The starting design was a 78-residue minibinder that lay with its second helix against the target, a type II toxin-antitoxin system RelE/ParE family toxin from the DPANN group.

Target sequence, possibly one domain of the protein: MKKPVAVIYVGEAKEAHLRLQKIAEEEKSKGITNSDNQRILNSLKQKEEILKSDPQYGDHIPRKYLNRKIIKKYGTDSIWRLEITGFWRALYTLTGDVVEIQALILDIMNHDDYSKLFGYRKK

Starting binder sequence: MMSFDELKQEMLELYEEKKKKYGDENAAVVNNAVKILFVRVSRLAEHADKLSEEERQKIIKKLRARFLRFLRKYFPDQ

The predicted pose of the binder on its target:
Amino acid sequence: MKKPVAVIYVGEAKEAHLRLQKIAEEEKSKGITNSDNQRILNSLKQKEEILKSDPQYGDHIPRKYLNRKIIKKYGTDSIWRLEITGFWRALYTLTGDVVEIQALILDIMNHDDYSKLFGYRKK
Amino acid sequence: MMSFDELKQEMLELYEEKKKKYGDENAAVVNNAVKILFVRVSRLAEHADKLSEEERQKIIKKLRARFLRFLRKYFPDQ
Repeated sequence: MKKPVAVIYVGEAKEAHLRLQKIAEEEKSKGITNSDNQRILNSLKQKEEILKSDPQYGDHIPRKYLNRKIIKKYGTDSIWRLEITGFWRALYTLTGDVVEIQALILDIMNHDDYSKLFGYRKK
Repeated sequence: MMSFDELKQEMLELYEEKKKKYGDENAAVVNNAVKILFVRVSRLAEHADKLSEEERQKIIKKLRARFLRFLRKYFPDQ
């Protein structure tokens, strides 16, 4: 029997998700359709359903790419990356208990912010 | 016997104690690890009726110990 999977937005991702929802509602009330904000929100919704069926759908970021600053920022050393539309990415972690698996969305960021956070340097 | 809600309350009290001692800036850093653990405890409180009392107490002991380890790691005694 398969445990249910809950997708939960945490911290900064929770606030970003709420902002996206509010903006999308305001855009719809003004007759705006298919905006970047609406596309991001719809993609998040689609990816939530995918995670509920397959919580390991994203890419597990190898620990060697997680410096101390990143681990401290998100409070975990087990981080997954999930591609969303428009070169946006969400970061999530998997946790849980005997009742359920929890996919905790830790951050929602564009490509530039993701690249800055994980930094690429040749030495 | 401790409930998940009582564990959540104890965690809040201990977190606020550390926040007072180390200031808001340090509390913000620890906050993400603690937020994850608060989410876990809150979800278990919502589903407590799906667990036996023995299972609840076992989980409470494990989560409480983990929370205290997080506090020691990020607010070490001097």

At one end of the interface, binder Val29, Asn32 and Ala33 met the target stretch from Lys72 to Gly75, joined by the binder's Tyr74 from helix 3. In the middle, binder Lys35, Ile36 and Val39 rested on target Gly11, Leu104 and Ile8, respectively. Binder Arg40 hydrogen-bonded to target Thr95 and the Gly96 backbone, and binder Arg43 formed a salt bridge with target Glu100. At the other end, binder Leu44, His47 and Leu51 covered target Asp97, Val98 and Val99. None of these binders was made or assayed, and all structures and binding effects are computed predictions.

The first candidate, A33L+R43K, greatly reduced predicted binding. Binder Ala33 had sat against target Gly75, while Arg43 had lain across target Ile8 and Gln102 as it paired with Glu100. The variant could not be placed reliably on the target. Leucine may have crowded a tight spot, or lysine may have been a poor substitute for arginine's broad, flat tip.

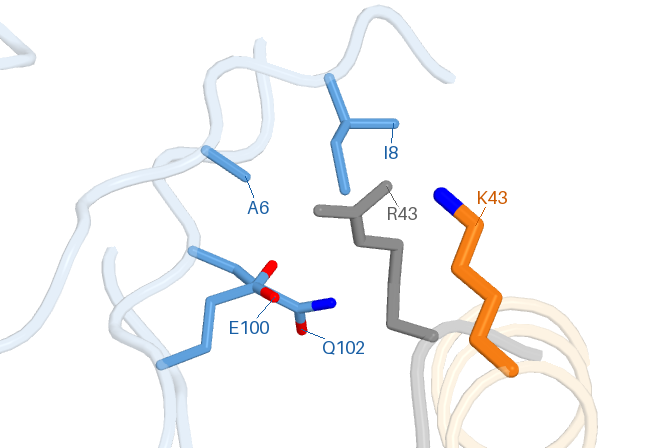
R43K beside target Ala6, Ile8, Glu100 and Gln102, with the old side chain gray, the new one orange and target residues blue. These views use one predicted model apiece and draw its polar contacts as dashes; the text counts only contacts that most of the models share.

With N32V+L51A, the modelled interaction became much weaker, and no trustworthy bound arrangement emerged. Valine could not supply the side-chain hydrogen bond from binder Asn32 to the backbone of target Lys73. Alanine, in the binder's loop, offered far less hydrophobic surface than Leu51 had presented to target Val98 and Val99.

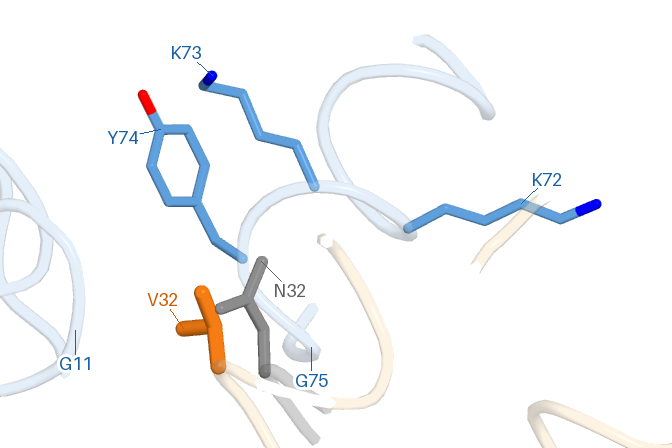
N32V near target Lys72, Lys73, Tyr74 and Gly75.

H47N+L51F improved predicted binding and became the best design so far. Binder Asn47 kept the contact histidine had made with target Val99. Phe51 covered target Val98 and Val99, as leucine had, and also reached Asp97. A broad aromatic ring plausibly suited this hydrophobic target loop, although neither change was tried alone.

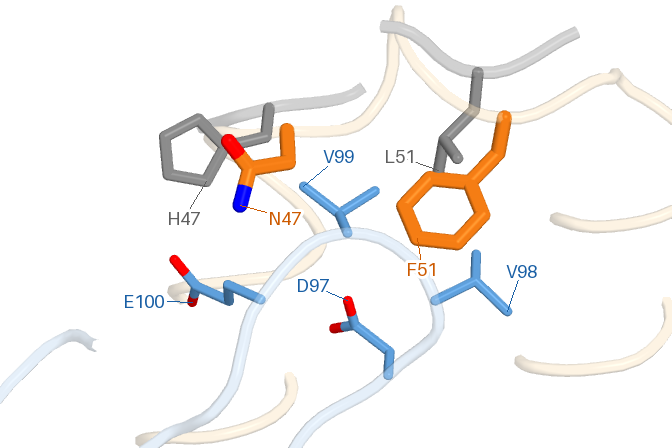
L51F and H47N with target Asp97, Val98, Val99 and Glu100.

Made on that new background, R43I+Y74F was predicted to be very harmful. Its position on the target was uncertain. Isoleucine could not reproduce the salt bridge from binder Arg43 to target Glu100, whereas phenylalanine preserved the ring that binder Tyr74 had laid against target Lys72. The arginine therefore seemed the likelier loss.

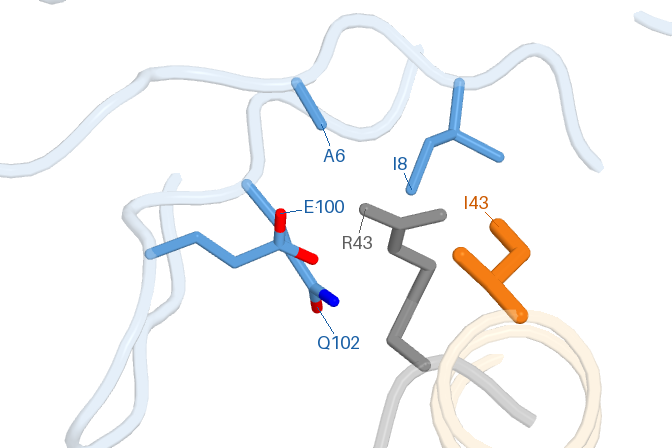
R43I among target Ala6, Ile8, Glu100 and Gln102.

N32Q+I36F was expected to reduce affinity sharply, and it gave no dependable model of the complex. In the best design so far, binder Ile36 nestled against target Leu104 and Leu106, where a rigid phenyl ring may have been too large. Lengthening Asn32 to glutamine could also have misplaced the amide that bonded to the target's Lys73 backbone.

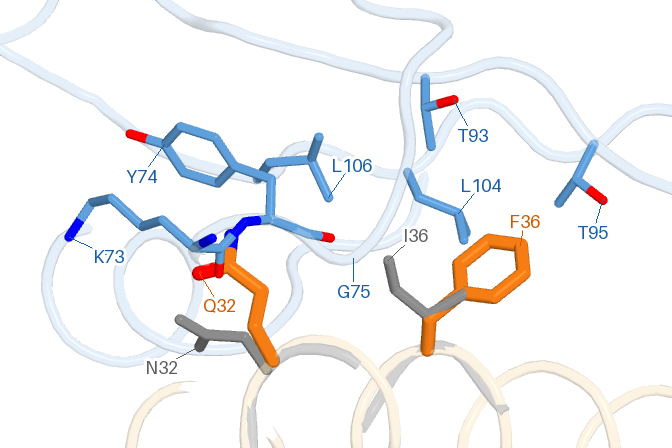
I36F and N32Q laid onto the earlier design's pose, near target Lys73, Tyr74, Leu104 and Leu106.

Predicted binding fell steeply with K35R+L44E. Binder Lys35 had touched target Gly11, and Leu44 had leaned on target Asp97. A glutamate beside that aspartate might have been repelled, but the variant's placement was too uncertain to confirm this or to clear the arginine of blame.

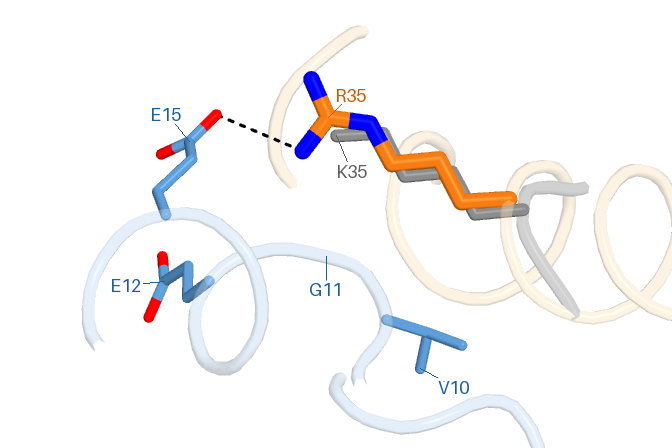
K35R beside target Val10, Gly11, Glu12 and Glu15.

The candidate V29E+V39I+R40V+E46K made the modelled interaction far weaker. Binder Glu29 formed a salt bridge with target Lys72, Ile39 retained valine's contacts with target Ile8 and Val10, and position 46 had no lasting partner before or after. The visible loss was at binder position 40, where arginine had lain against target Thr95 and valine only grazed Thr95 and Gln102. A short side chain may have left that patch poorly covered.

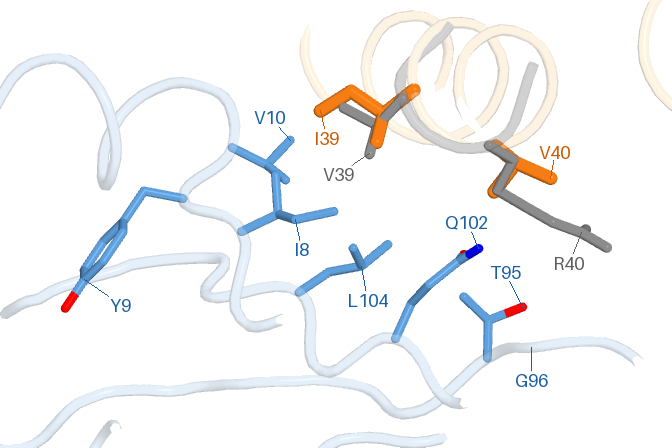
V39I and R40V with target Ile8, Val10, Thr95 and Gln102.

N32V+L44A+D49S+E55Q was predicted to be helpful, and all four changes were carried forward. Binder Val32 gave up the hydrogen bond to target Lys73 but stayed against target Tyr74. Nearby, binder Ala33 gained a backbone-to-backbone hydrogen bond with that same Lys73, and binder Val30 met target Lys72, suggesting that the helix had settled differently. Ala44 lost leucine's contact with target Asp97, Ser49 made no steady contact, and Gln55 just brushed target Val98. Asn32 was evidently dispensable here, which cast suspicion on L51A in the earlier pairing.

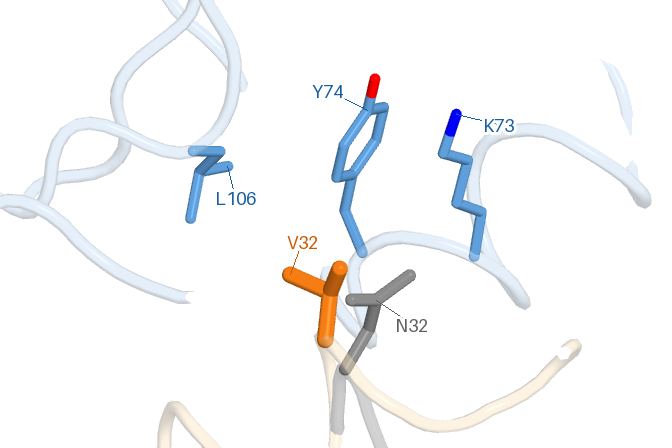
N32V next to target Lys73, Tyr74 and Leu106.

Adding V29E+N47Y to this design greatly reduced predicted binding. Binder Glu29 stayed against target Lys72 and added a salt bridge, while Tyr47 kept the contact with target Val99 and extended to Glu100. These apparent gains did not explain the result, though a bulky ring beside Glu100 may have carried a cost.

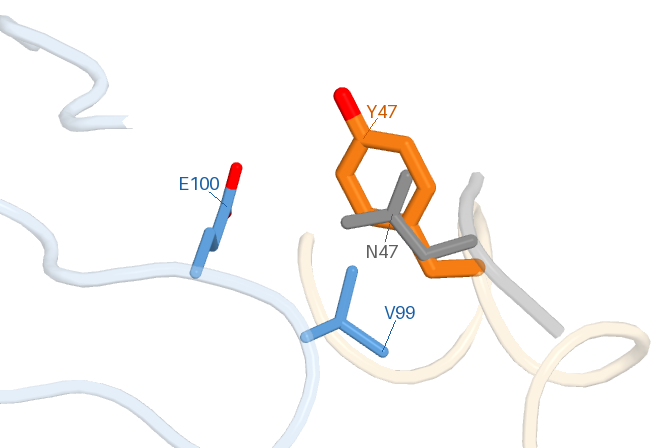
N47Y beside target Val99 and Glu100.

For K35Q+R43K, a large reduction in affinity was expected. Binder Lys35 had only skimmed target Val10 and Gly11, and glutamine gained a hydrogen bond to the Gly11 backbone. Lys43 reproduced arginine's contacts with target Ile8 and Gln102 and its salt bridge with Glu100. Again the contacts gave no explanation, but R43K had now appeared in two poor candidates, hinting that positive charge alone was insufficient there.

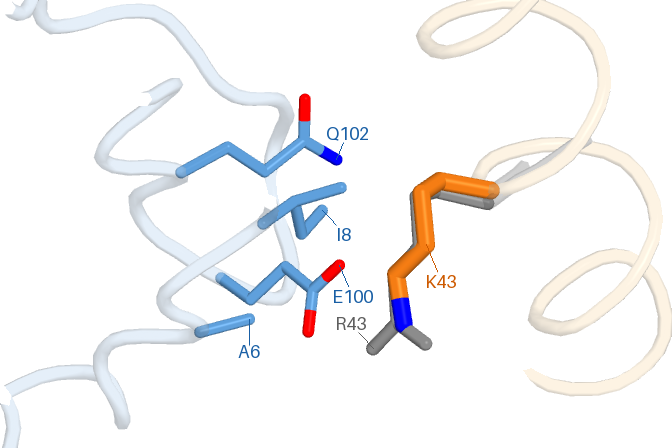
R43K with target Ala6, Ile8, Glu100 and Gln102.

The modelled interaction weakened greatly under N26T+R40M+R43V+Q55R, leaving no convincing placement. Binder Asn26 and Gln55 had made only glancing contacts, with target Lys72 and Val98. The more probable cause was the removal of both interface arginines, since methionine and valine could not replace Arg40's hydrogen bond to target Thr95 or Arg43's salt bridge to target Glu100.

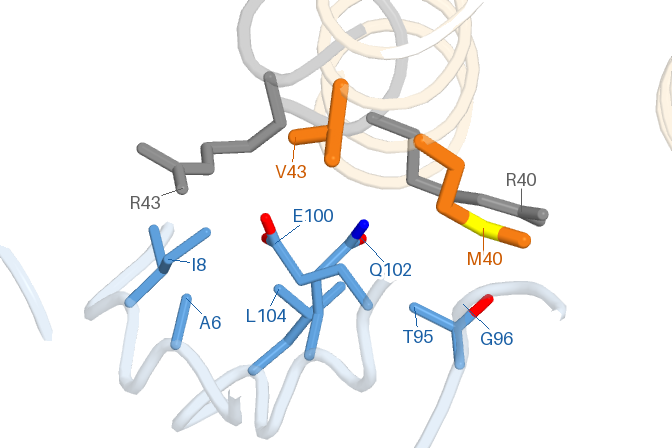
R43V and R40M near target Ile8, Thr95, Glu100 and Gln102.

A33W+K50Y was predicted to be strongly harmful. Binder Trp33 touched target Gly75 but lacked alanine's backbone hydrogen bond to target Lys73. Binder Val30 also came away from target Lys72, and binder Ile36 from target Leu104. Tyr50 simply kept lysine's contact with target Val99, so the pattern suggested that tryptophan had wedged the helix off the surface.

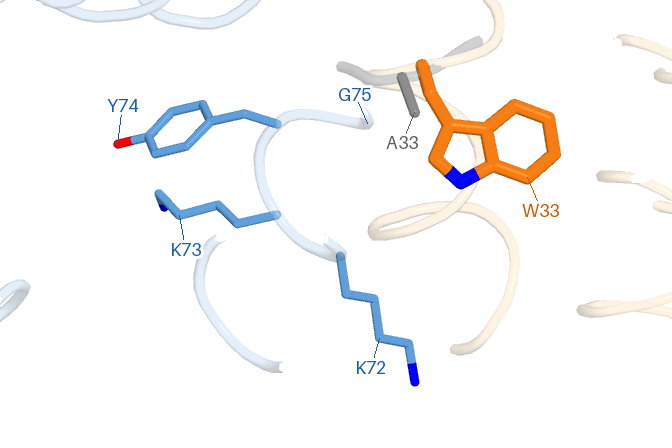
A33W beside target Lys72, Lys73, Tyr74 and Gly75.

With K35R+V39D+R43K+R66V, predicted binding was much reduced, and the complex could not be modelled with confidence. Binder Val39 had rested on target Ile8 and Val10, a hydrophobic patch unlikely to welcome aspartate's charge. The candidate also replaced Arg43 and altered light contacts from binder Lys35 and Arg66, the latter with target Gly75, so no single change could be blamed.

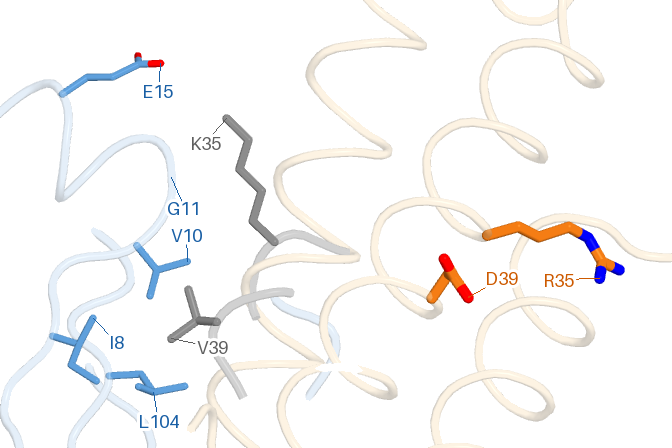
V39D and K35R laid onto the earlier design's pose, near target Ile8, Val10, Gly11 and Glu15.

F51W+Y74H was expected to reduce affinity substantially. No reliable binding geometry was found. Tryptophan may have been too big for the place binder Phe51 occupied over target Asp97, Val98 and Val99. Alternatively, histidine's smaller, more polar ring may have served less well than binder Tyr74 against target Lys72.

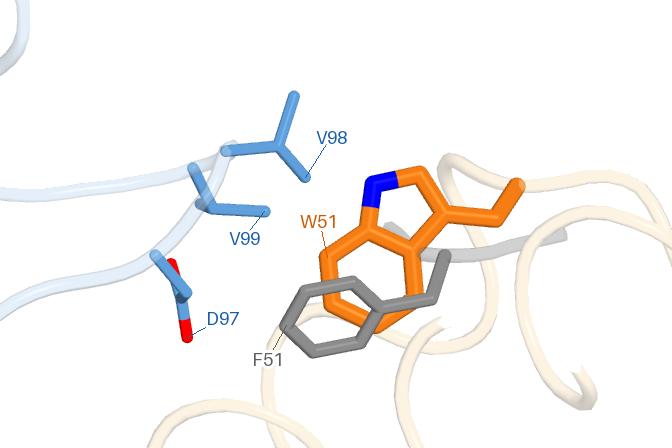
F51W with target Asp97, Val98 and Val99.

V29E+K35E made the modelled interaction stronger and became the best design so far. Binder Glu29 preserved valine's contact with target Lys72 and added a salt bridge. Where Lys35 had made only slight contact, Glu35 lay against target Val10 and hydrogen-bonded to the Gly11 backbone. Carboxylates suit both a lysine and an exposed backbone amide, so either change could have contributed. Similar bonds had appeared in rejected candidates carrying V29E or K35Q, however, so forming them was no guarantee of a gain.

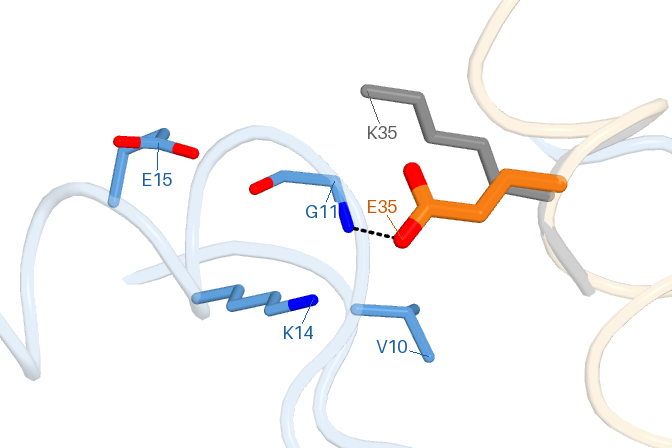
K35E near target Val10, Gly11, Lys14 and Glu15.

R56Q+K73Y, built on that design, reduced predicted binding. Neither binder position touched the target steadily before or after, so the effect appeared indirect. The binder's Tyr74 gained a hydrogen bond to the backbone of target Lys72, but Glu29 lost its salt bridge to that lysine. Binder Ala33 also lost its backbone bond to target Lys73 and its contact with target Tyr74.

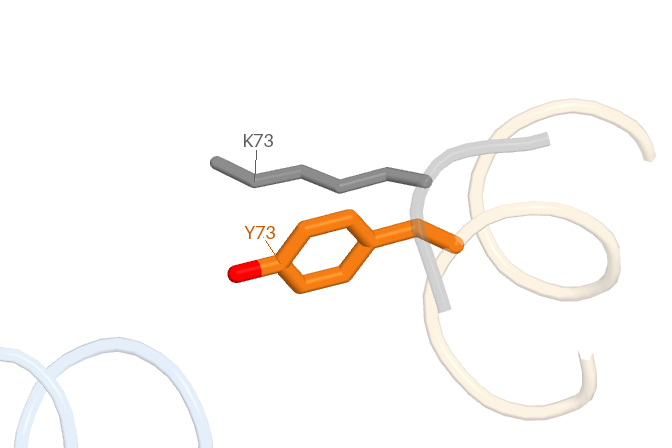
K73Y on the binder, with no target residue close enough to be drawn.

The combination R40V+N47H+F51L+K73Y was predicted to be harmful. Binder His47 traded asparagine's hydrogen bond to target Glu100 for one to Asp97, and binder Tyr73 reached target Lys72. Meanwhile, Val40 lacked arginine's bond to target Thr95, and Leu51 held only target Val99, letting go of Asp97 and Val98. Binder Val30 and Ala33 also lost their hold on target Lys72, Lys73 and Tyr74. These losses presumably outweighed the new contacts.

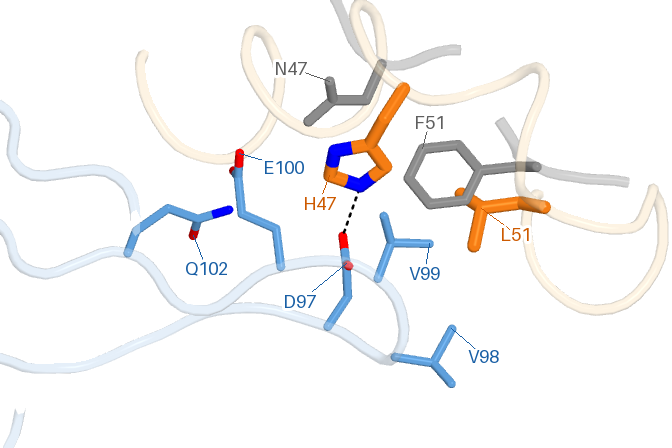
N47H and F51L beside target Asp97, Val98, Val99 and Glu100.

E29Y+A33E+E35F+V39W left the modelled interaction far weaker, with no credible fit to the target. It removed the binder glutamates that had bonded to target Lys72 and Gly11. It also put a charged side chain where Ala33 had approached the target backbone, and a large ring where Val39 had fitted against target Ile8 and Val10. Any of these could have been disruptive.

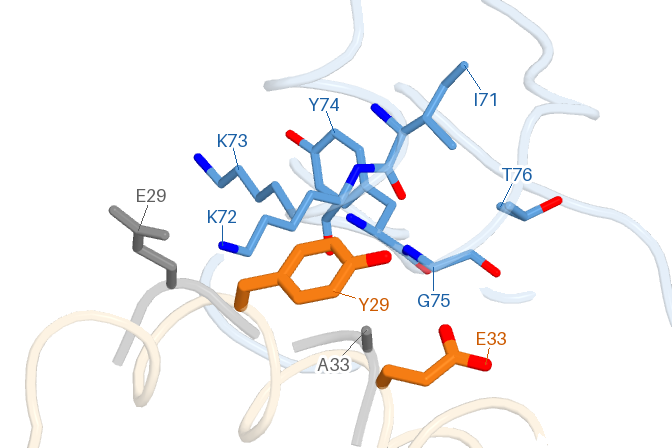
E29Y and A33E laid onto the earlier design's pose, along target Ile71 to Thr76.

The best design overall was the one reached with V29E+K35E, and its predicted binding was greatly improved over the start, with a confidently modelled interface. In full, it carried V29E+N32V+K35E+L44A+H47N+D49S+L51F+E55Q.

Final binder sequence: MMSFDELKQEMLELYEEKKKKYGDENAAEVNVAVEILFVRVSRAAENASKFSEEQRQKIIKKLRARFLRFLRKYFPDQ

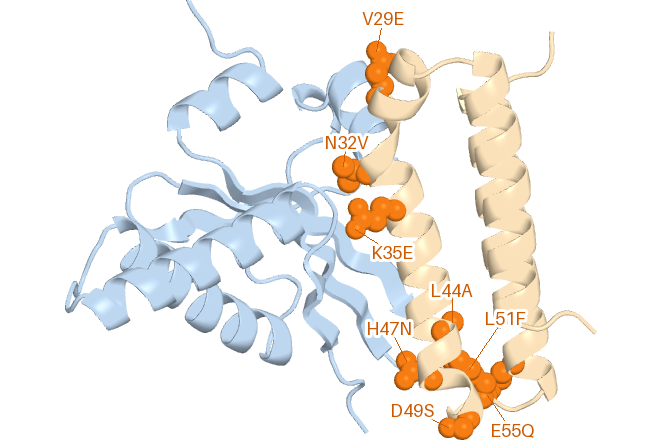
The whole final complex, with the target pale blue, the binder pale orange and the side chains that differ from the start as orange spheres.

Because changes always came in groups, the preferences at single positions remained inferences. The predictions favored a helix with a compact hydrophobic center: binder Val32 on target Tyr74, Ile36 on target Leu104 and Leu106, and Val39 on target Ile8 and Val10. They favored a small residue at binder position 33, where alanine allowed a backbone hydrogen bond to target Lys73. Glutamates suited binder position 29, facing target Lys72, and position 35, facing the target's Gly11 backbone. Binder Asn26, Val30 and Tyr74 also gathered around Lys72.

Farther along, the predictions favored arginines at binder positions 40 and 43, reaching target Thr95 and Glu100. A modest polar residue such as asparagine suited binder position 47, beside target Val99 and Glu100, and phenylalanine suited position 51, over the target's Val98 and Val99 loop. The models argued against candidates that replaced either arginine, even with lysine at 43, put large rings at binder positions 33, 36, 39 or 47, placed an acid at 33 or 39, or made residue 51 smaller or larger than phenylalanine.